The target is the pilus assembly protein PilZ from Gammaproteobacteria.

Target sequence: MVDNDRRVHSRTALSAKVKVVHEQFGEFVFSTRDISDGGVFIVLNDEPFAPQLGDKVTVQVQGLPVPAPTLDMVVVRQTNDGFGLQFDQNDE

Starting minibinder sequence: QEEIEEELFRLFKRIVEEVRENEELDEDTKRNIIIAGSFTILARLRRAGNRELIRRLLRILRRIL

The two are predicted to dock like this:
Amino acid sequence: MVDNDRRVHSRTALSAKVKVVHEQFGEFVFSTRDISDGGVFIVLNDEPFAPQLGDKVTVQVQGLPVPAPTLDMVVVRQTNDGFGLQFDQNDE
Amino acid sequence: QEEIEEELFRLFKRIVEEVRENEELDEDTKRNIIIAGSFTILARLRRAGNRELIRRLLRILRRIL
Repeated sequence: MVDNDRRVHSRTALSAKVKVVHEQFGEFVFSTRDISDGGVFIVLNDEPFAPQLGDKVTVQVQGLPVPAPTLDMVVVRQTNDGFGLQFDQNDE
Repeated sequence: QEEIEEELFRLFKRIVEEVRENEELDEDTKRNIIIAGSFTILARLRRAGNRELIRRLLRILRRIL
């Protein structure tokens, strides 16, 4: 039985440098690991960034010739490898 | 009514085409522009609940990145 079901959840490997701004911790540049229909997973490094679940951040892709748009996101998961950010849904 | 979401998806595809044809940009910059655009469009599609267009957008990203 072949049971590789990762495609069912629409996860896509994607590595990009993003600036993450947290009101209390400041701003940091991290790399993403993947993107899904709900958001992105950020790879943890040695930076002093330890948010709590539910914290709001802004995210901005780096490396463009002009500043990219900033996006509101929410911390929804934290693991030893990094943390998951979800696109914020509160703009009705 | 999904008309706005279809227009955003068509805009995303046009941006991808125009960026890939721009010989003044290096490949890393092209990639970053496409990624930034995809984040913006995905945020709007997720808010609208349009799972089909999200799936199509992610499939395009897997093909070109």

Every structure here is a computed model of binder and target together, and every outcome is predicted from those models rather than measured.

What happens when the binder takes the change Leu42Ala, in its second helix? Predicted binding is stronger. Leucine lies against the target's Ile35 and Phe87, and the smaller alanine keeps only Phe87. Meanwhile the binder's Phe39 reaches target Thr32, and its Arg51 and Arg55 settle against target Asp37, although its Arg46 leaves target Gly38. Removing bulk may let the surrounding side chains fit more closely. This mutant becomes the parent, the design on which further changes are made.

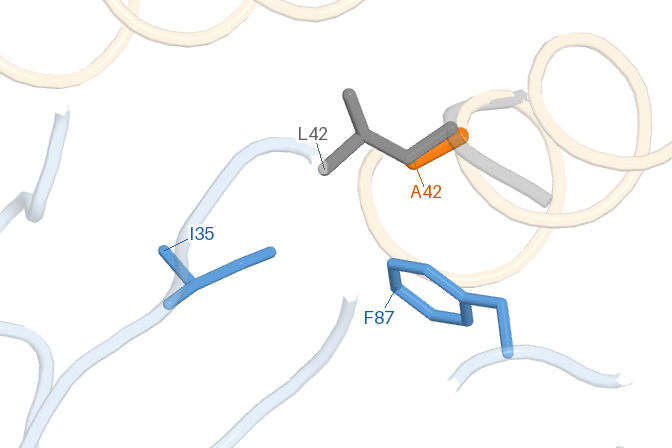
Leu42Ala is shown beside target Ile35 and Phe87, with the old side chain in gray, the new one in orange and target residues in blue. Dashes in these pictures mark polar contacts in a single prediction; the text counts only contacts that most of the models share.

How does this parent respond to Arg46Phe + Leu58Arg? Computed binding goes up. In the second helix, Phe46 keeps the arginine's contacts with target Phe87 and Gln89 and adds Gly38 and Gln86. In the third helix, Arg58 still touches target Ile35 and Ser36, as leucine does, but also meets Arg11 and forms hydrogen bonds to Thr12 and the backbone of His9, Ser10 and Ile35.

An aromatic ring offers a broad packing surface, while arginine has the reach and hydrogen-bond donors to engage exposed backbone. Either could account for the gain, since they arrive together. Both join Ala42 in the parent.

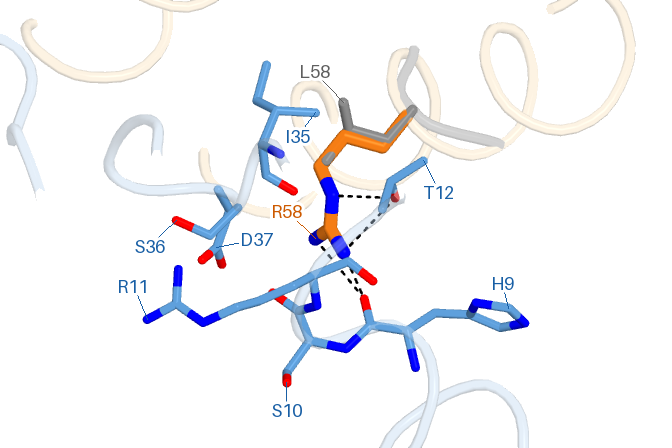
Leu58Arg is shown with target His9 through Thr12 and Ile35 through Asp37.

What does Phe39Val + Arg55Met do? The pair is predicted to diminish binding. Phe39, in the second helix, sits in a largely hydrophobic patch of target Leu14, Thr32, Ile35, Val40, Val61 and Leu71, of which valine reaches only Ile35 and Leu71. In the third helix, Met55 touches target Asp37 but lacks the charge for arginine's salt bridge. The binder's Arg58 gains a salt bridge to target Asp34 while losing its bonds to the His9 and Ser10 backbone. An underfilled patch is a likely cause, though the effects are mixed together here. The parent stays.

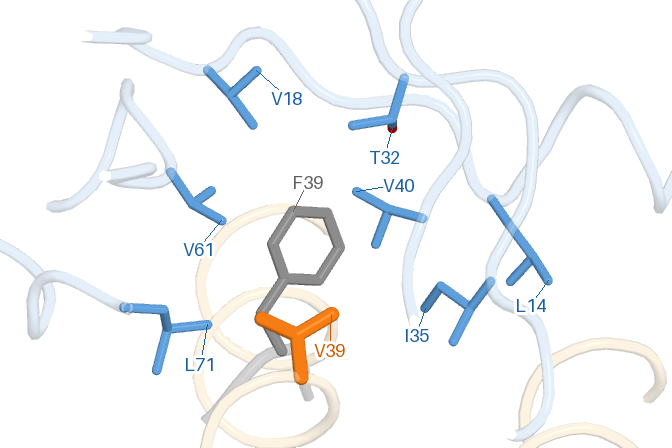
Phe39Val is shown among target residues including Leu14, Ile35, Val40, Val61 and Leu71.

And Phe39Met on its own? It is expected to hurt. Methionine holds target Ile35, Val40 and Leu71 but gives up Leu14, Thr32 and Val61, and binder Arg58 again loses its bonds to the target backbone at His9 and Ser10. Hydrophobic character alone seems insufficient, and the patch probably favors the breadth and rigidity of the ring. Phe39 is kept.

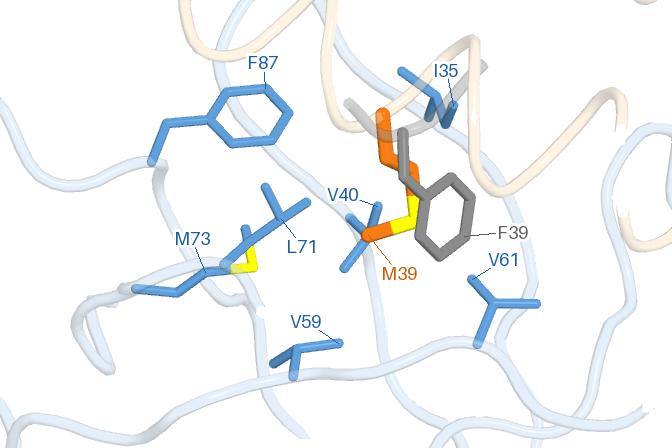
Phe39Met is shown among target residues including Ile35, Val40, Val61 and Leu71.

Where does Arg47Pro + Arg58His lead? Predicted binding is much weaker, and the mutant is dropped. His58 stays against target Ile35 and Ser36 and bonds to the Ser36 backbone, but arginine's network with His9 through Thr12 disappears. Binder position 47 only grazes the target with either residue, yet proline could distort the second helix, where Asn32 loses its hydrogen bond to target Gly63. The lost network, a disturbed helix or both may be responsible.

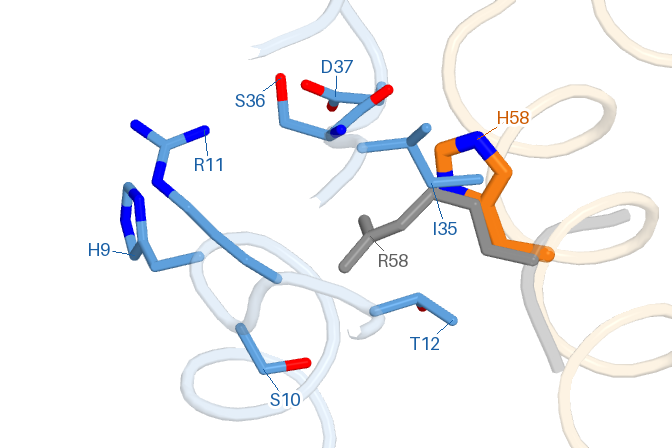
Arg58His is shown with target His9 through Thr12 and Ile35 through Asp37.

What comes of Thr29Val + Arg55His? The combination is predicted to be neutral. Valine, close to threonine in size, rests on target Pro65 from the same spot early in the second helix. His55 trades the salt bridge with target Asp37 for a hydrogen bond involving backbone, which may offset the loss. Neither change is carried forward.

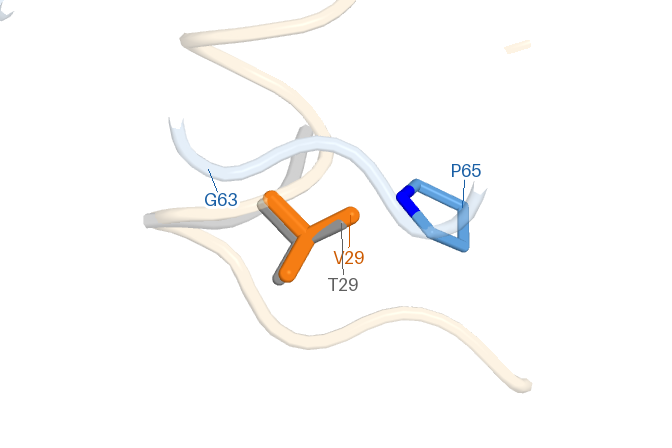
Thr29Val is shown beside target Gly63 and Pro65.

How does Ile33Gln + Arg51Thr fare? Computed binding goes down sharply. Ile33, in the second helix, covers target Leu64 and Pro65, whereas polar glutamine keeps only Leu64. Nearby, the binder's Asn32, Ile35 and Ala36 lose their packing against target Gly63, Val61 and Leu64, respectively. In the third helix, Thr51 still touches target Asp37 but brings no positive charge. Looser hydrophobic packing is a plausible explanation, although this mutant cannot separate the changes. The parent stands.

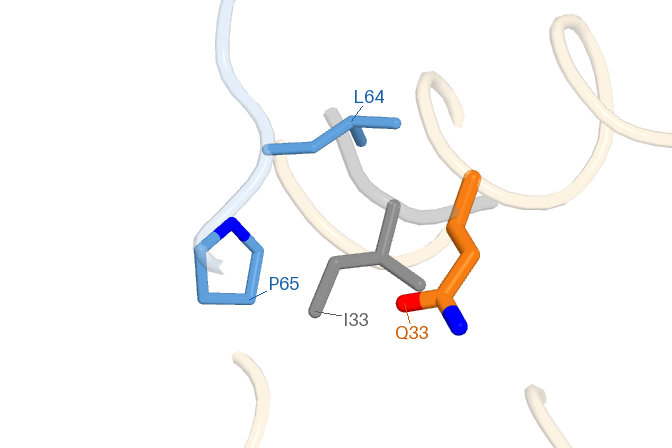
Ile33Gln is shown beside target Leu64 and Pro65.

What about Arg55His by itself? Predicted binding is about the same. Histidine again replaces the salt bridge to target Asp37 with a backbone hydrogen bond, and here it also touches target Arg7. The binder's Arg58 rearranges its contacts, and its Arg62 loses some with target His9 and Thr12. The salt bridge appears replaceable, but with nothing gained, the parent keeps Arg55.

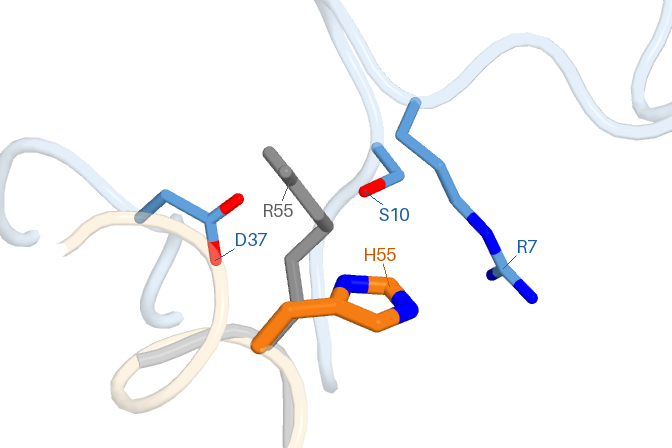
Arg55His is shown with target Arg7, Ser10 and Asp37.

What is the effect of Gly37Glu, in the binder's second helix? It is predicted to be deleterious and is not kept. Neither residue makes lasting contact with the target, so direct contacts do not explain the result. Binder Ile35 slips off target Val61, and binder Arg62 no longer lies against target His9, which suggests an indirect effect.

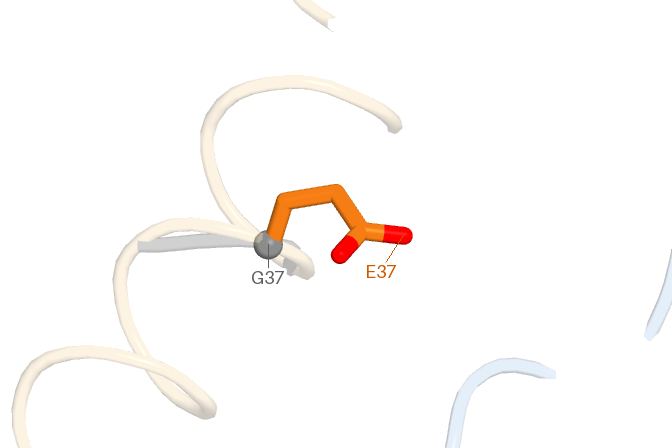
Gly37Glu is shown with no target residue near enough to draw.

How does the parent take Phe46Leu? This change is predicted to diminish binding greatly. Leucine retains target Gly38, Phe87 and Gln89 but misses Gln86, and binder Arg62 loses its packing against target His9. The penalty is large for so modest a shift in contacts, perhaps because a flat ring covers this surface better than a branched side chain can. Phe46 stays, and since it is changed alone here, the result points directly to its importance.

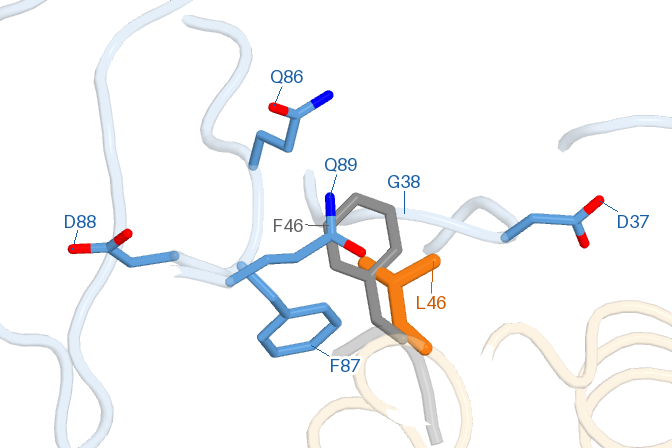
Phe46Leu is shown with target Asp37, Gly38 and Gln86 through Gln89.

What follows from Ser38Ala? Computed binding holds level. Neither serine nor alanine engages the target consistently from this second-helix position. The neighboring Phe39 loses contact with target Leu71, apparently at little cost. The parent remains as it is.

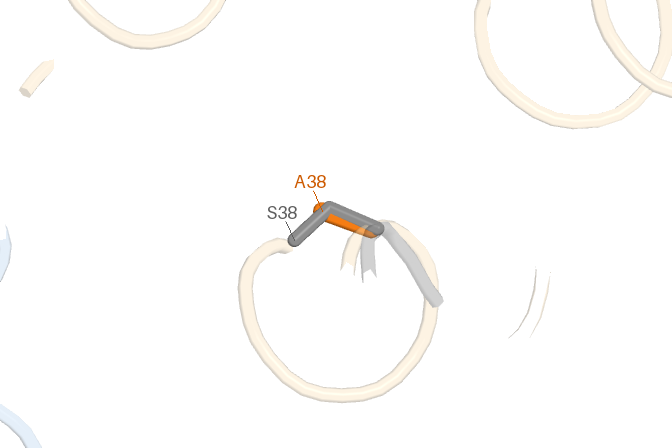
Ser38Ala is shown without target residues, as none lies close enough.

How does Leu25Tyr + Thr29Val compare with the parent? It is expected neither to help nor to hurt. In the loop before the binder's second helix, tyrosine rests on target Pro65, which leucine only brushes, and Val29 preserves threonine's contact with that proline. Extra coverage of Pro65 seems to add little, and the pair is left behind.

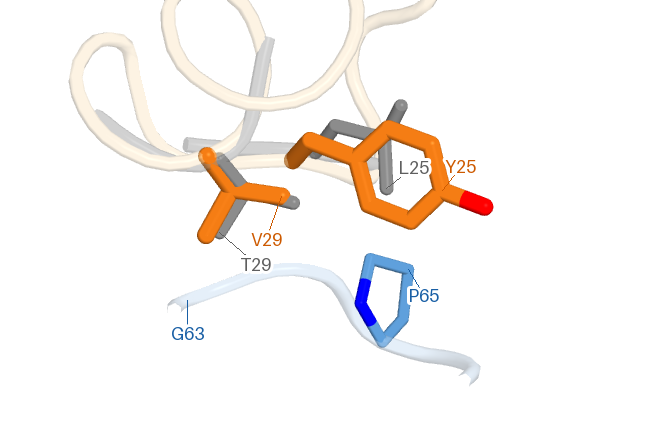
Leu25Tyr + Thr29Val is shown beside target Gly63 and Pro65.

What happens with Ile33Met? The change is predicted to be neutral and is not adopted. Methionine covers target Leu64 and Pro65 as isoleucine does, although binder Ile35 loses touch with target Val61. Set beside the glutamine mutant, which also changes position 51, this suggests that position 33 suits a hydrophobic side chain but allows some freedom of shape.

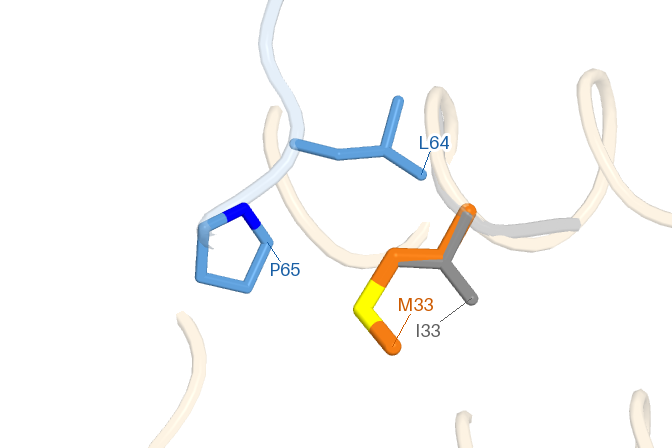
Ile33Met is shown beside target Leu64 and Pro65.

And Arg62Ser, near the end of the third helix? Predicted binding is essentially unchanged. Arginine lies against target His9 and Thr12 and forms hydrogen bonds to both, while serine scarcely reaches Thr12. Those bonds may be worth little once the costs of shedding water and ordering a long side chain are paid. The parent retains Arg62.

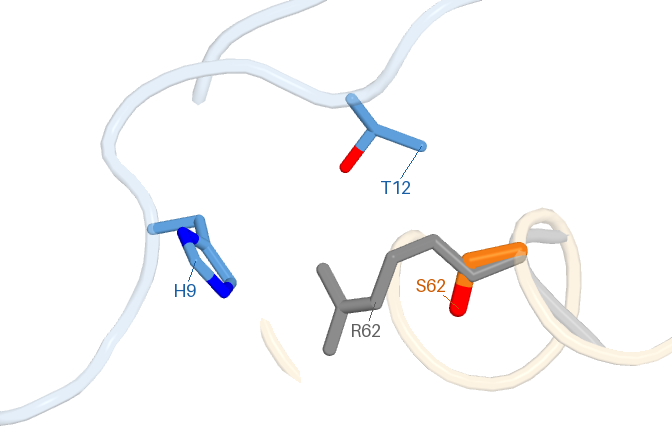
Arg62Ser is shown with target His9 and Thr12.

What does combining Thr29Val + Ile33Met give? Computed binding stays about where it is. Val29 keeps the contact with target Pro65, and Met33 keeps those with Leu64 and Pro65. The new side chains appear to do the same job as the old ones, and the parent is unchanged.

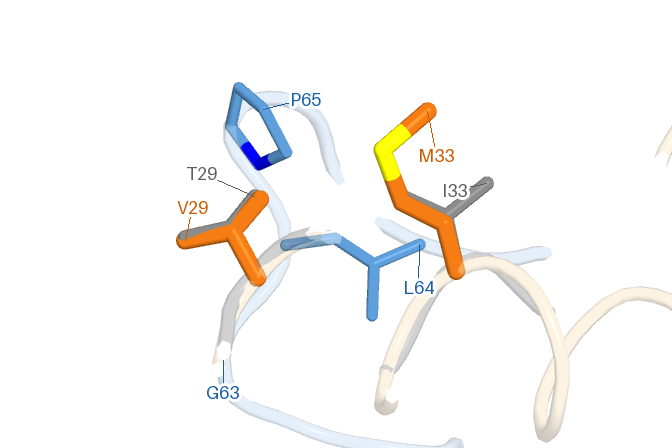
Thr29Val + Ile33Met is shown beside target Gly63, Leu64 and Pro65.

How does Arg51Asn turn out? It is predicted to be neutral and is not carried forward. Arginine leans on target Asp37, which the shorter asparagine hardly reaches, and binder Arg62 loses its hydrogen bond to target Thr12. A positive charge at position 51 thus seems dispensable. That casts suspicion on glutamine in Ile33Gln + Arg51Thr, though threonine is never tested alone.

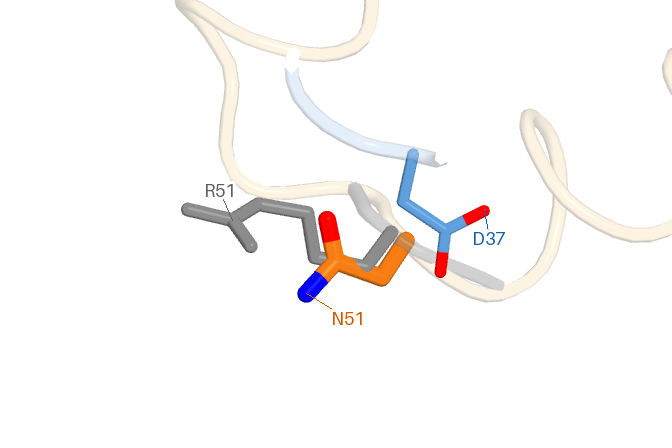
Arg51Asn is shown beside target Asp37.

The best design overall carries Leu42Ala + Arg46Phe + Leu58Arg. Its predicted binding is much stronger than that of the starting design, and its interface is modelled with confidence.

Final sequence: QEEIEEELFRLFKRIVEEVRENEELDEDTKRNIIIAGSFTIAARLFRAGNRELIRRLRRILRRIL

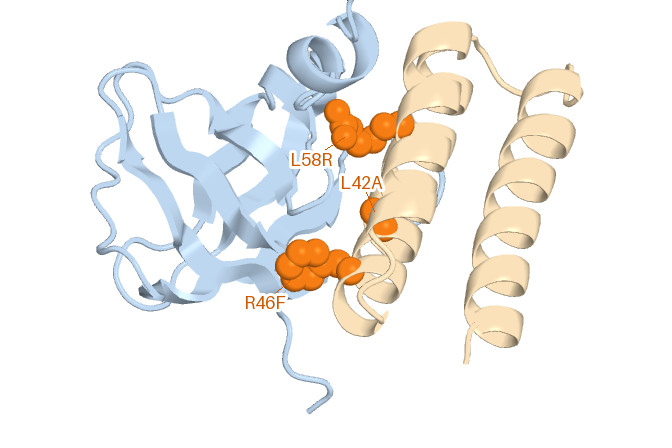
The final complex is shown with the target in pale blue, the binder in pale orange and the side chains of Leu42Ala + Arg46Phe + Leu58Arg as orange spheres.

For PilZ, the predictions favor a binder whose second helix presents a hydrophobic face with aromatic anchors: Phe39 in the patch around target Leu14, Ile35, Val40 and Val61, and Phe46 against target Gly38, Gln86 and Phe87. Between them, position 42 does better with alanine than with leucine. Position 33 suits isoleucine or methionine over target Leu64 and Pro65. On the third helix, the models favor Arg58 bonding to the target's His9 to Thr12 stretch, though that evidence comes only from paired changes.

Binder positions 25, 29, 38, 51, 55 and 62 each tolerate at least one alternative. The predictions argue against smaller, nonaromatic side chains at 39 or 46 and against glutamate at 37. Less certainly, since none is tested alone, they also disfavor glutamine at 33, proline within the helix at 47 and histidine at 58.